Q: What surface does this 65-residue minibinder cover on its target, a bacterial YhcH/YjgK/YiaL family protein?

Target: MIIDNLKNAEFYYNLHNRMATAFKFLLEEDLSELKPGKYEIEGDNIFASVESYNTKAKEEGSWEGHRKYLDIQYIIDGVEMMGCTDLKGMKLSEEYNQEKDILFLEGEGNFFTLEAGNFAIFMPQDIHMPALSADKSQKVKKVVVKVKLD

Starting binder: QNKAQMEPFLDFLKEDNEDAAEALRDKLEENGKLSKSDAQDLLYYMKRYGASKKMLKSHKEVVAQ

Computed backbone of the complex, before any changes:
């Protein structure tokens, strides 16, 4: 897992050959003006989902993982707490869905807070819990860029 | 699955993510039902926003009809 500010994006361009193109979308688009929805960047190899929603208490969150794509989760506006942990010691609560590239788990993990201008990168080994309130529920605008890993 | 059976799940989502709820509701209105893919999206939204295990089970049962 990586946490950094968008101004430092170029440090991560060599993480995967699609990373530079993925970050270019985040750097060049007027993200505050994007409407919620899905945006194709490079076919199904790179796409983004823009969402706006109210955060929920940590106790209401769900642990999720991916196998085919990494996530770049960038906070456009607001404050969101996220959990991250590894797969070890987690209990599978839903089988892997190949069409949606998602599985769900139950267990314990560590939590951190992201403010606008920051991103988290989740690799397939990074089990994560998004959309949490750091304090009280608030509206967050977020973009998740999905980068296919081969 | 029918429109009335899906309303409680869309109402739940609307509380936290109105744009996603409206988009899914529009598809439900247009097609009379949610596709398997859209129903899965609704389920995963509900999990993200803390839907009870009972509500998640109810959604799965309605979609399986």
């Amino acid at each position: 897992m990586i946490i950094d500010n968008l101004k430092n994006a170029e440090f991560y361009y060599n993480l995967h050959n699609r990373m530079a193109t993925a970050f270019k979308f985040l750097l060049e688009e007027d993200l505050s003006e994007l409407k919620p929805g899905k945006y194709e960047i490079e076919g199904d190899n790179i796409f983004a989902s823009v969402e706006s929603y109210n955060t929920k208490a940590k106790e209401e969150g769900s642990w999720e993982g991916h196998r085919k794509y990494l996530d770049i989760q960038y906070i456009i506006d607001g404050v969101e707490m996220m959990g991250c942990t590894d797969l070890k010691g987690m209990k599978l609560s839903e089988e892997y869905n190949q069409e949606k590239d998602i599985l769900f788990l139950e267990g314990e993990g560590n939590f951190f807070t992201l403010e606008a201008g920051n991103f988290a990168i989740f690799m397939p080994q990074d089990i994560h819990m998004p959309a949490l309130s750091a304090d009280k529920s608030q509206k967050v605008k977020k973009v998740v860029v999905k980068v296919k890993l081969d | 699955q029918n429109k009335a059976q899906m309303e409680p799940f869309l109402d739940f989502l609307k509380e936290d993510n109105e744009d996603a709820a409206e988009a899914l509701r529009d598809k439900l209105e247009e097609n009379g039902k949610l596709s398997k893919s859209d129903a899965q999206d609704l389920l995963y939204y509900m999990k993200r926003y803390g839907a009870s295990k009972k509500m998640l089970k109810s959604h799965k049962e309605v979609v399986a009809q």

A: It covers a patch of strands and loops where charged target residues, including Glu51, Lys56, Glu94 and Lys100, mix with the more hydrophobic Tyr53, Ile102 and Phe104. The binder's third helix supplies most of the contacts. All structures and effects on binding here are computed, so they are plausible estimates rather than measurements.

Q: The first candidate is Asp16Ser, in the binder's first helix. What does it do?

A: Asp16 makes a backbone-to-backbone hydrogen bond with target Asn54 and a salt bridge with target Lys56. The edit is predicted to strengthen binding and is carried forward. Serine keeps the backbone bond and hydrogen-bonds to Lys56, while binder Gln40 gains a hydrogen bond to target Asn97. A small polar side chain may fit more comfortably where the backbones meet.

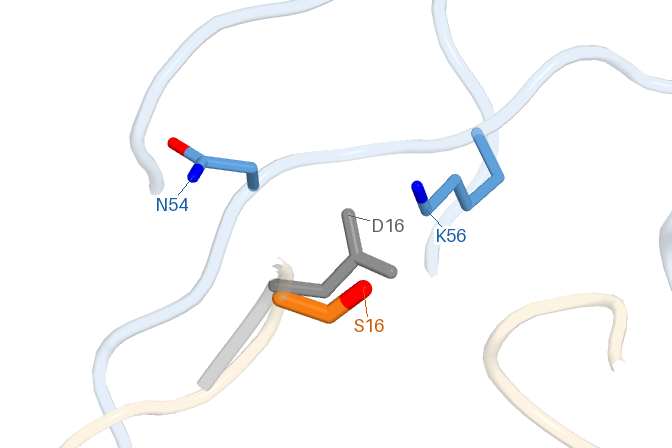
Asp16Ser, with the old side chain in gray, the new one in orange, and target Asn54 and Lys56 in blue. Here and below, any dashes link polar atoms that lie close in one sampled model; the text goes by what most predictions agree on, which may be fewer bonds.

Q: What about Asp41Asn, in the third helix?

A: Asp41 forms a salt bridge with target Lys100. This candidate ranks far worse than the best design so far. Asparagine still hydrogen-bonds to the lysine, but binder Gln40 loses its bond to target Asn97, and binder Tyr45 leaves target Glu51. Since aspartate and asparagine are similar in size, the missing charge is the likely cause.

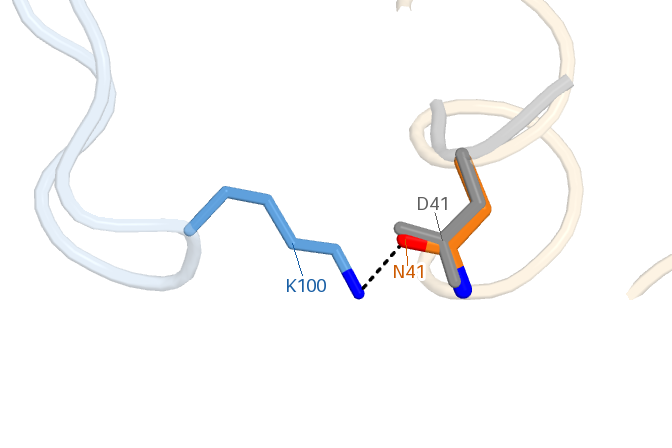
Asp41Asn beside target Lys100.

Q: How does Arg48Met fare, further along that helix?

A: Arg48 pairs its charge with target Glu51 and rests against Pro130 and Ala131. The candidate is a much poorer predicted binder. Methionine touches target Tyr53 and Ala131 and bonds through its backbone to Lys56, while binder Tyr44 trades target Asn97 and Lys100 for Glu64. Nonpolar contact apparently cannot replace the salt bridge.

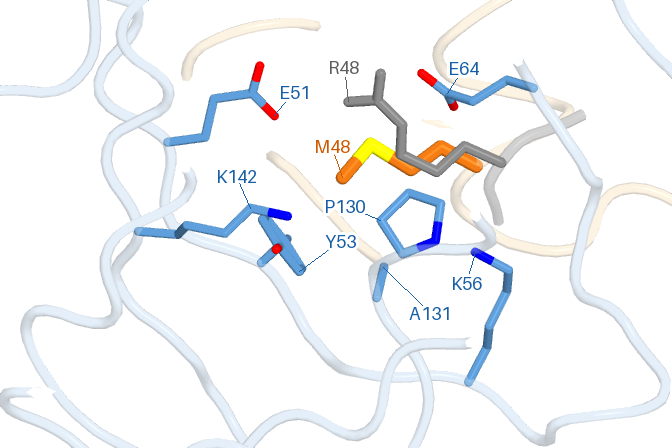
Arg48Met among target residues including Glu51, Tyr53, Lys56 and Ala131.

Q: And Glu15Tyr, back in the first helix?

A: Glu15 hydrogen-bonds to target Asn54 through its backbone. Predicted affinity is lower with tyrosine. The backbone bond survives and binder Tyr49 gains contact with target Ala131, but binder Ser16 loses its bond to target Lys56, and binder Tyr45 no longer lies against target Glu51. The ring may unsettle its neighbors without adding a contact itself.

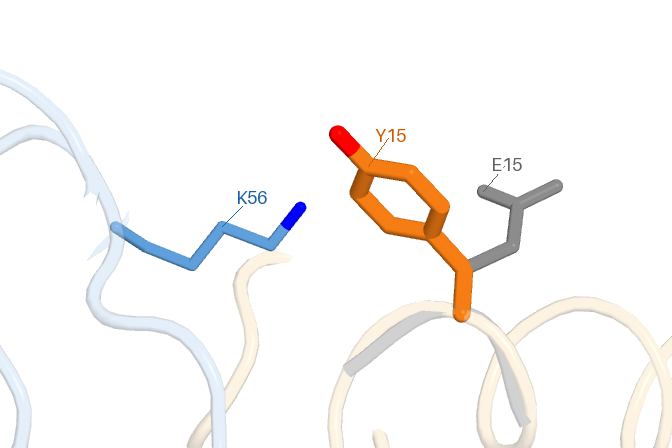
Glu15Tyr near target Lys56.

Q: What happens with Asp19Pro, in the second helix?

A: Asp19 lies against target Pro36. The edit is predicted to weaken binding greatly. The binder can no longer be placed reliably on the target, so there are no new contacts to interpret. Proline lacks an amide hydrogen and restricts the backbone, which could distort this helix.

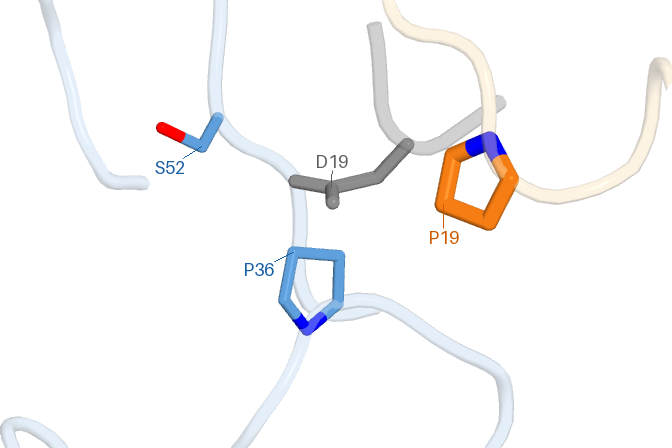
Asp19Pro with target Pro36 and Ser52.

Q: What does Asn17Tyr do in the loop between those first two helices?

A: Asn17 sits against target Tyr53. This candidate ranks far worse. Tyrosine spreads across target Glu51, Ser52 and Tyr53, but binder Gln40 and Tyr44 lose their hydrogen bonds to target Asn97, and Tyr44 shifts from target Lys100 to Glu64. Bulk in the loop seems to disturb the seating of the third helix.

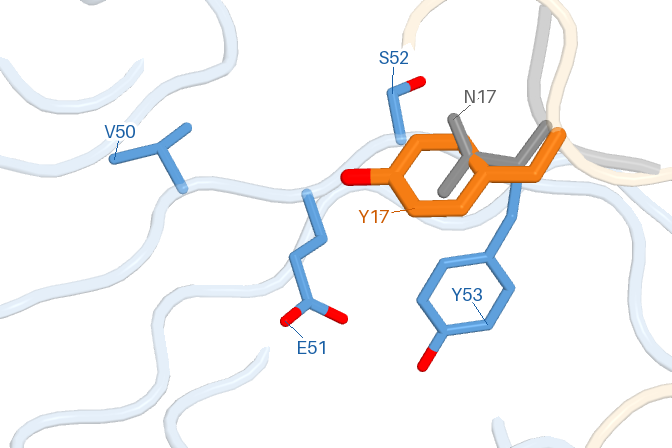
Asn17Tyr alongside target Val50, Glu51, Ser52 and Tyr53.

Q: And Asn17Met, at the same position?

A: It replaces the same asparagine against target Tyr53, and predicted affinity is much lower than for the best design so far. Methionine touches target Glu51 and Tyr53. Binder Ser16 loses its bond to target Lys56, binder Tyr44 leaves target Asn97 and Lys100, and binder Arg48 approaches the similarly charged target Lys142. Both replacements suggest that this spot suits a compact polar residue.

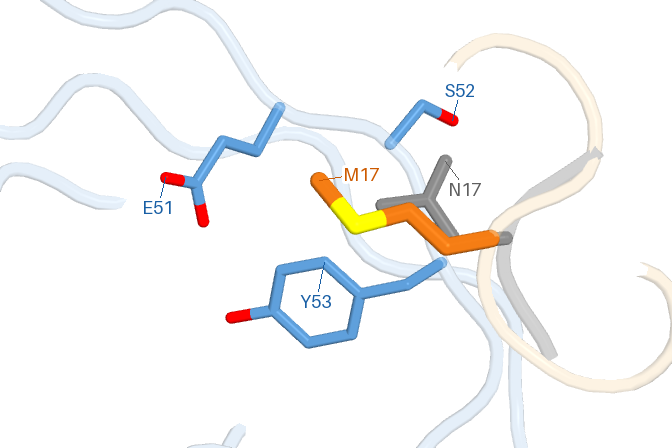
Asn17Met alongside target Glu51, Ser52 and Tyr53.

Q: How does Leu43Phe fare, in the third helix?

A: Leu43 has no consistent contact with the target. The candidate is a better predicted binder, so the best design so far now carries Asp16Ser and Leu43Phe. The ring lies against target Glu94, and binder Lys47 exchanges its salt bridge with that residue for a hydrogen bond to target Ser93. Binder Arg48 leaves target Ala131 and switches its salt bridge from target Glu51 to Glu64, while binder Asn17 gains a hydrogen bond to Glu51. The larger side chain probably spans a gap, though the rearranged polar contacts may also contribute.

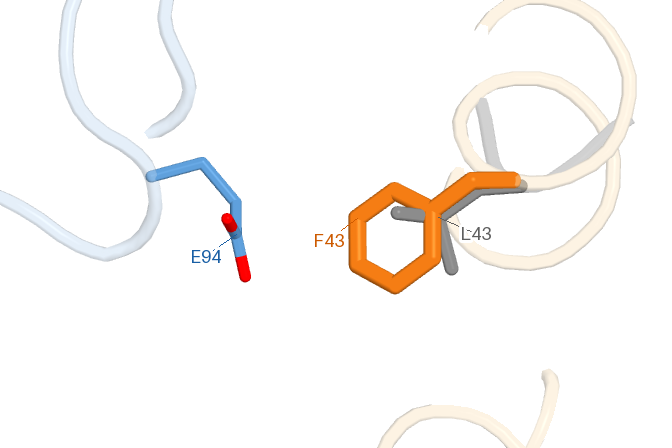
Leu43Phe beside target Glu94.

Q: What does Glu15Leu do to that design?

A: Glu15 still meets target Asn54 through its backbone. Predicted affinity is about the same, and the edit is not kept. Leucine makes the same bond, so the charge here appears dispensable, although the tyrosine result suggests that not every side chain fits.

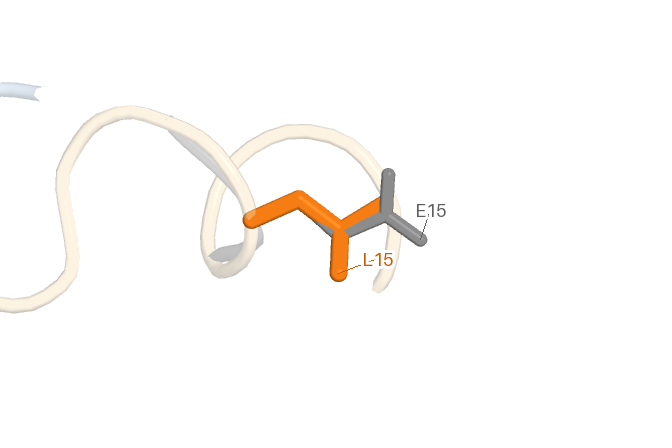
Glu15Leu, with no target residue close enough to be drawn.

Q: What about Tyr45Gly, in the third helix?

A: Tyr45 rests against target Glu51 and hydrogen-bonds to it. The candidate ranks about level with the best design so far, which stays as it is. Glycine makes no lasting target contact, suggesting that the tyrosine adds little overall, perhaps because binder Asn17 also bonds to Glu51.

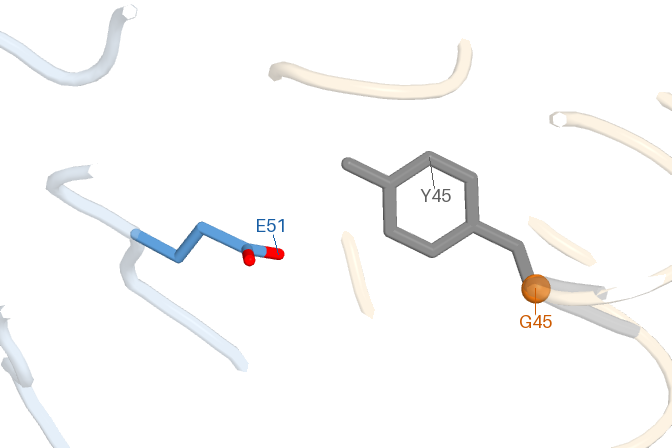
Tyr45Gly near target Glu51.

Q: And Gln40Arg, earlier in that helix?

A: In the best design so far, Gln40 only grazes target Asn97 and Lys100. Predicted binding is essentially unchanged, so glutamine stays. Arginine settles against both residues and binder Ser37 gains a hydrogen bond to target Glu99, but binder Tyr44 loses its bond to Asn97. The gains and the loss may cancel.

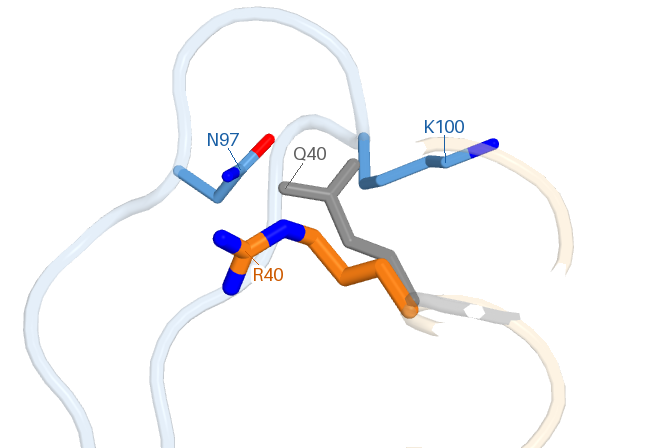
Gln40Arg with target Asn97 and Lys100.

Q: How does Tyr45Ala compare?

A: It also removes the ring and hydroxyl that meet target Glu51. The candidate ranks about the same as the best design so far and is not adopted. Alanine has no stable target contact. It favors helices much more than glycine does, yet neither shifts the ranking, so this position looks tolerant.

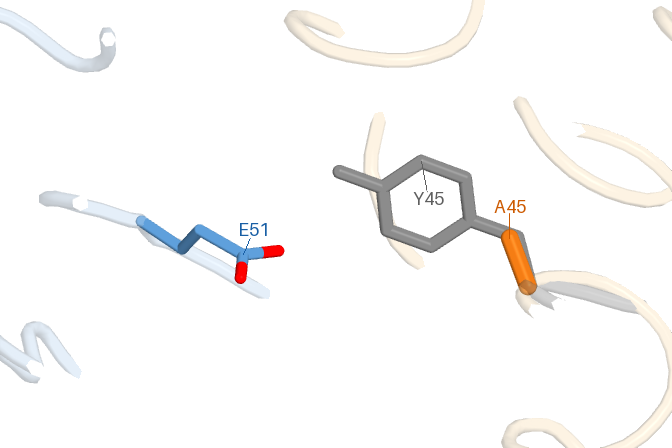
Tyr45Ala near target Glu51.

Q: What happens with Arg48Ala?

A: Arg48 now forms a salt bridge with target Glu64 and leans on Pro130. The edit is predicted to weaken binding sharply. Alanine offers only a backbone hydrogen bond to target Lys56, and binder Asn17 and Tyr45 lose their bonds to target Glu51. Arginine's reach and charge probably help organize this whole area.

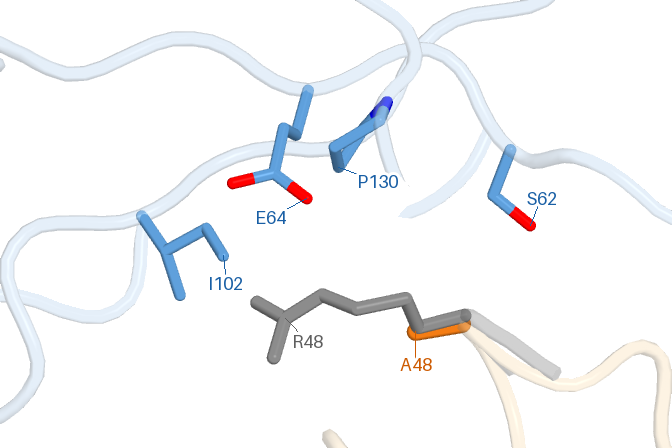
Arg48Ala among target Ser62, Glu64, Ile102 and Pro130.

Q: What about Asp19Ser, in the second helix?

A: Asp19 still touches target Pro36. This candidate is a comparable predicted binder, and aspartate stays. Serine keeps the Pro36 contact, though binder Tyr45 parts from target Glu51. The earlier proline result therefore probably reflects backbone geometry more than lost charge.

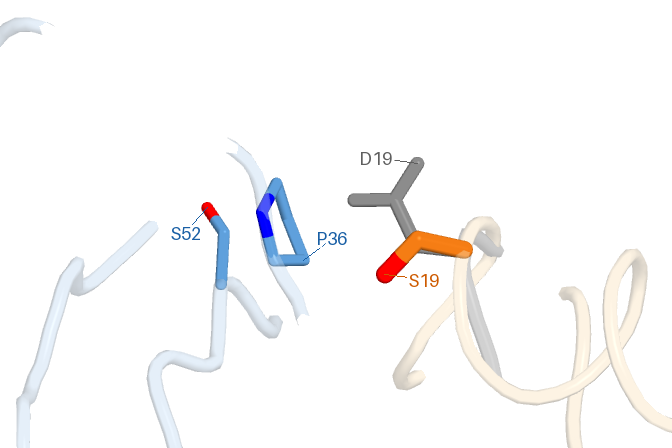
Asp19Ser with target Pro36 and Ser52.

Q: How does Arg48His fare?

A: It replaces the arginine that engages target Glu64 and Pro130. Predicted affinity is far lower. Histidine touches Pro130, hydrogen-bonds to Glu64 and bonds through its backbone to target Lys56, but the salt bridge is gone, as is binder Asn17's bond to target Glu51. Histidine is shorter and mostly neutral, so, like methionine and alanine, it points to a need for a long, positively charged side chain.

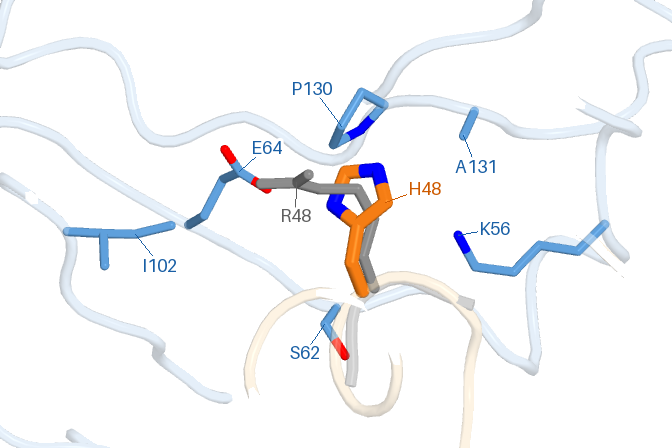
Arg48His among target residues including Lys56, Glu64 and Pro130.

Q: And Ser16Gln, in the first helix?

A: Ser16 pairs its backbone with target Asn54 and hydrogen-bonds to target Lys56. The candidate ranks much worse. Glutamine keeps the backbone pairing but lies against Lys56 without the hydrogen bond, and binder Tyr45 leaves target Glu51. Taken with the starting aspartate, this suggests that serine's small size and short reach suit the site.

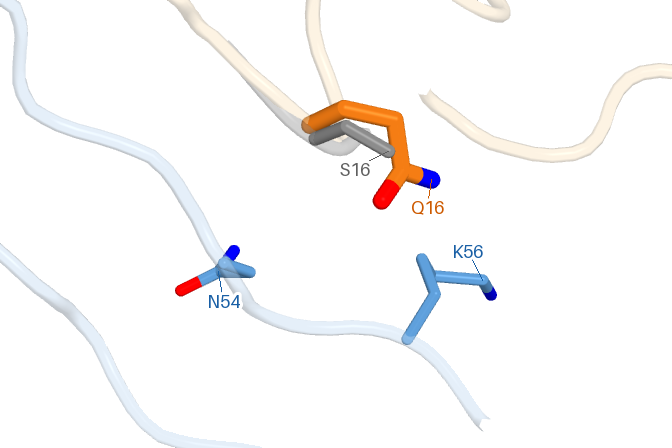
Ser16Gln beside target Asn54 and Lys56.

Q: Which design is best overall?

A: The one carrying Asp16Ser and Leu43Phe. It ranks far better than the start, and its interface is predicted with confidence.

Its sequence: QNKAQMEPFLDFLKESNEDAAEALRDKLEENGKLSKSDAQDLFYYMKRYGASKKMLKSHKEVVAQ

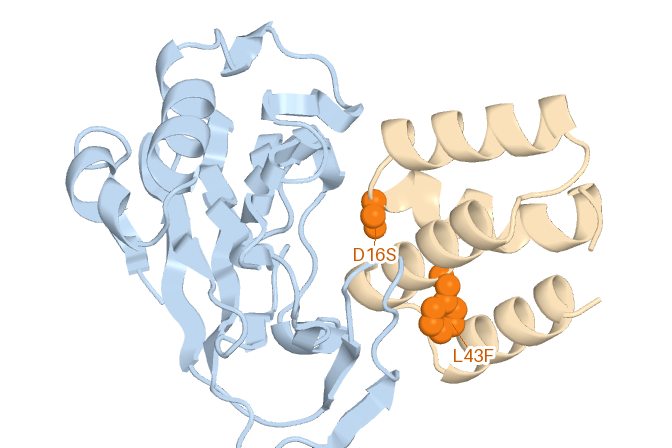
The final complex, with the target in pale blue, the binder in pale orange, and the side chains from Asp16Ser and Leu43Phe as orange spheres.

Q: What does this target want from a binder?

A: The predictions favor complementary charges on the third helix: an acid at binder position 41 for target Lys100, and arginine at 48 for target Glu64 or nearby Glu51. They also favor phenylalanine at 43, reaching target Glu94. Small polar residues suit the end of the first helix and the following loop, with Ser16 meeting target Asn54 and Lys56, and Asn17 meeting target Glu51 and Tyr53.

Binder Tyr44 and Lys47 cover target Phe104, and binder Tyr49 lies against target Tyr53 and Lys56, but no candidate tests their importance. Positions 15, 19, 40 and 45 accept some replacements without predicted gain.

The predictions argue against neutralizing 41 or 48, enlarging 16 or 17, and placing proline at 19 or tyrosine at 15. An added local contact is a poor guide by itself, because the same edit can cost hydrogen bonds elsewhere in the interface.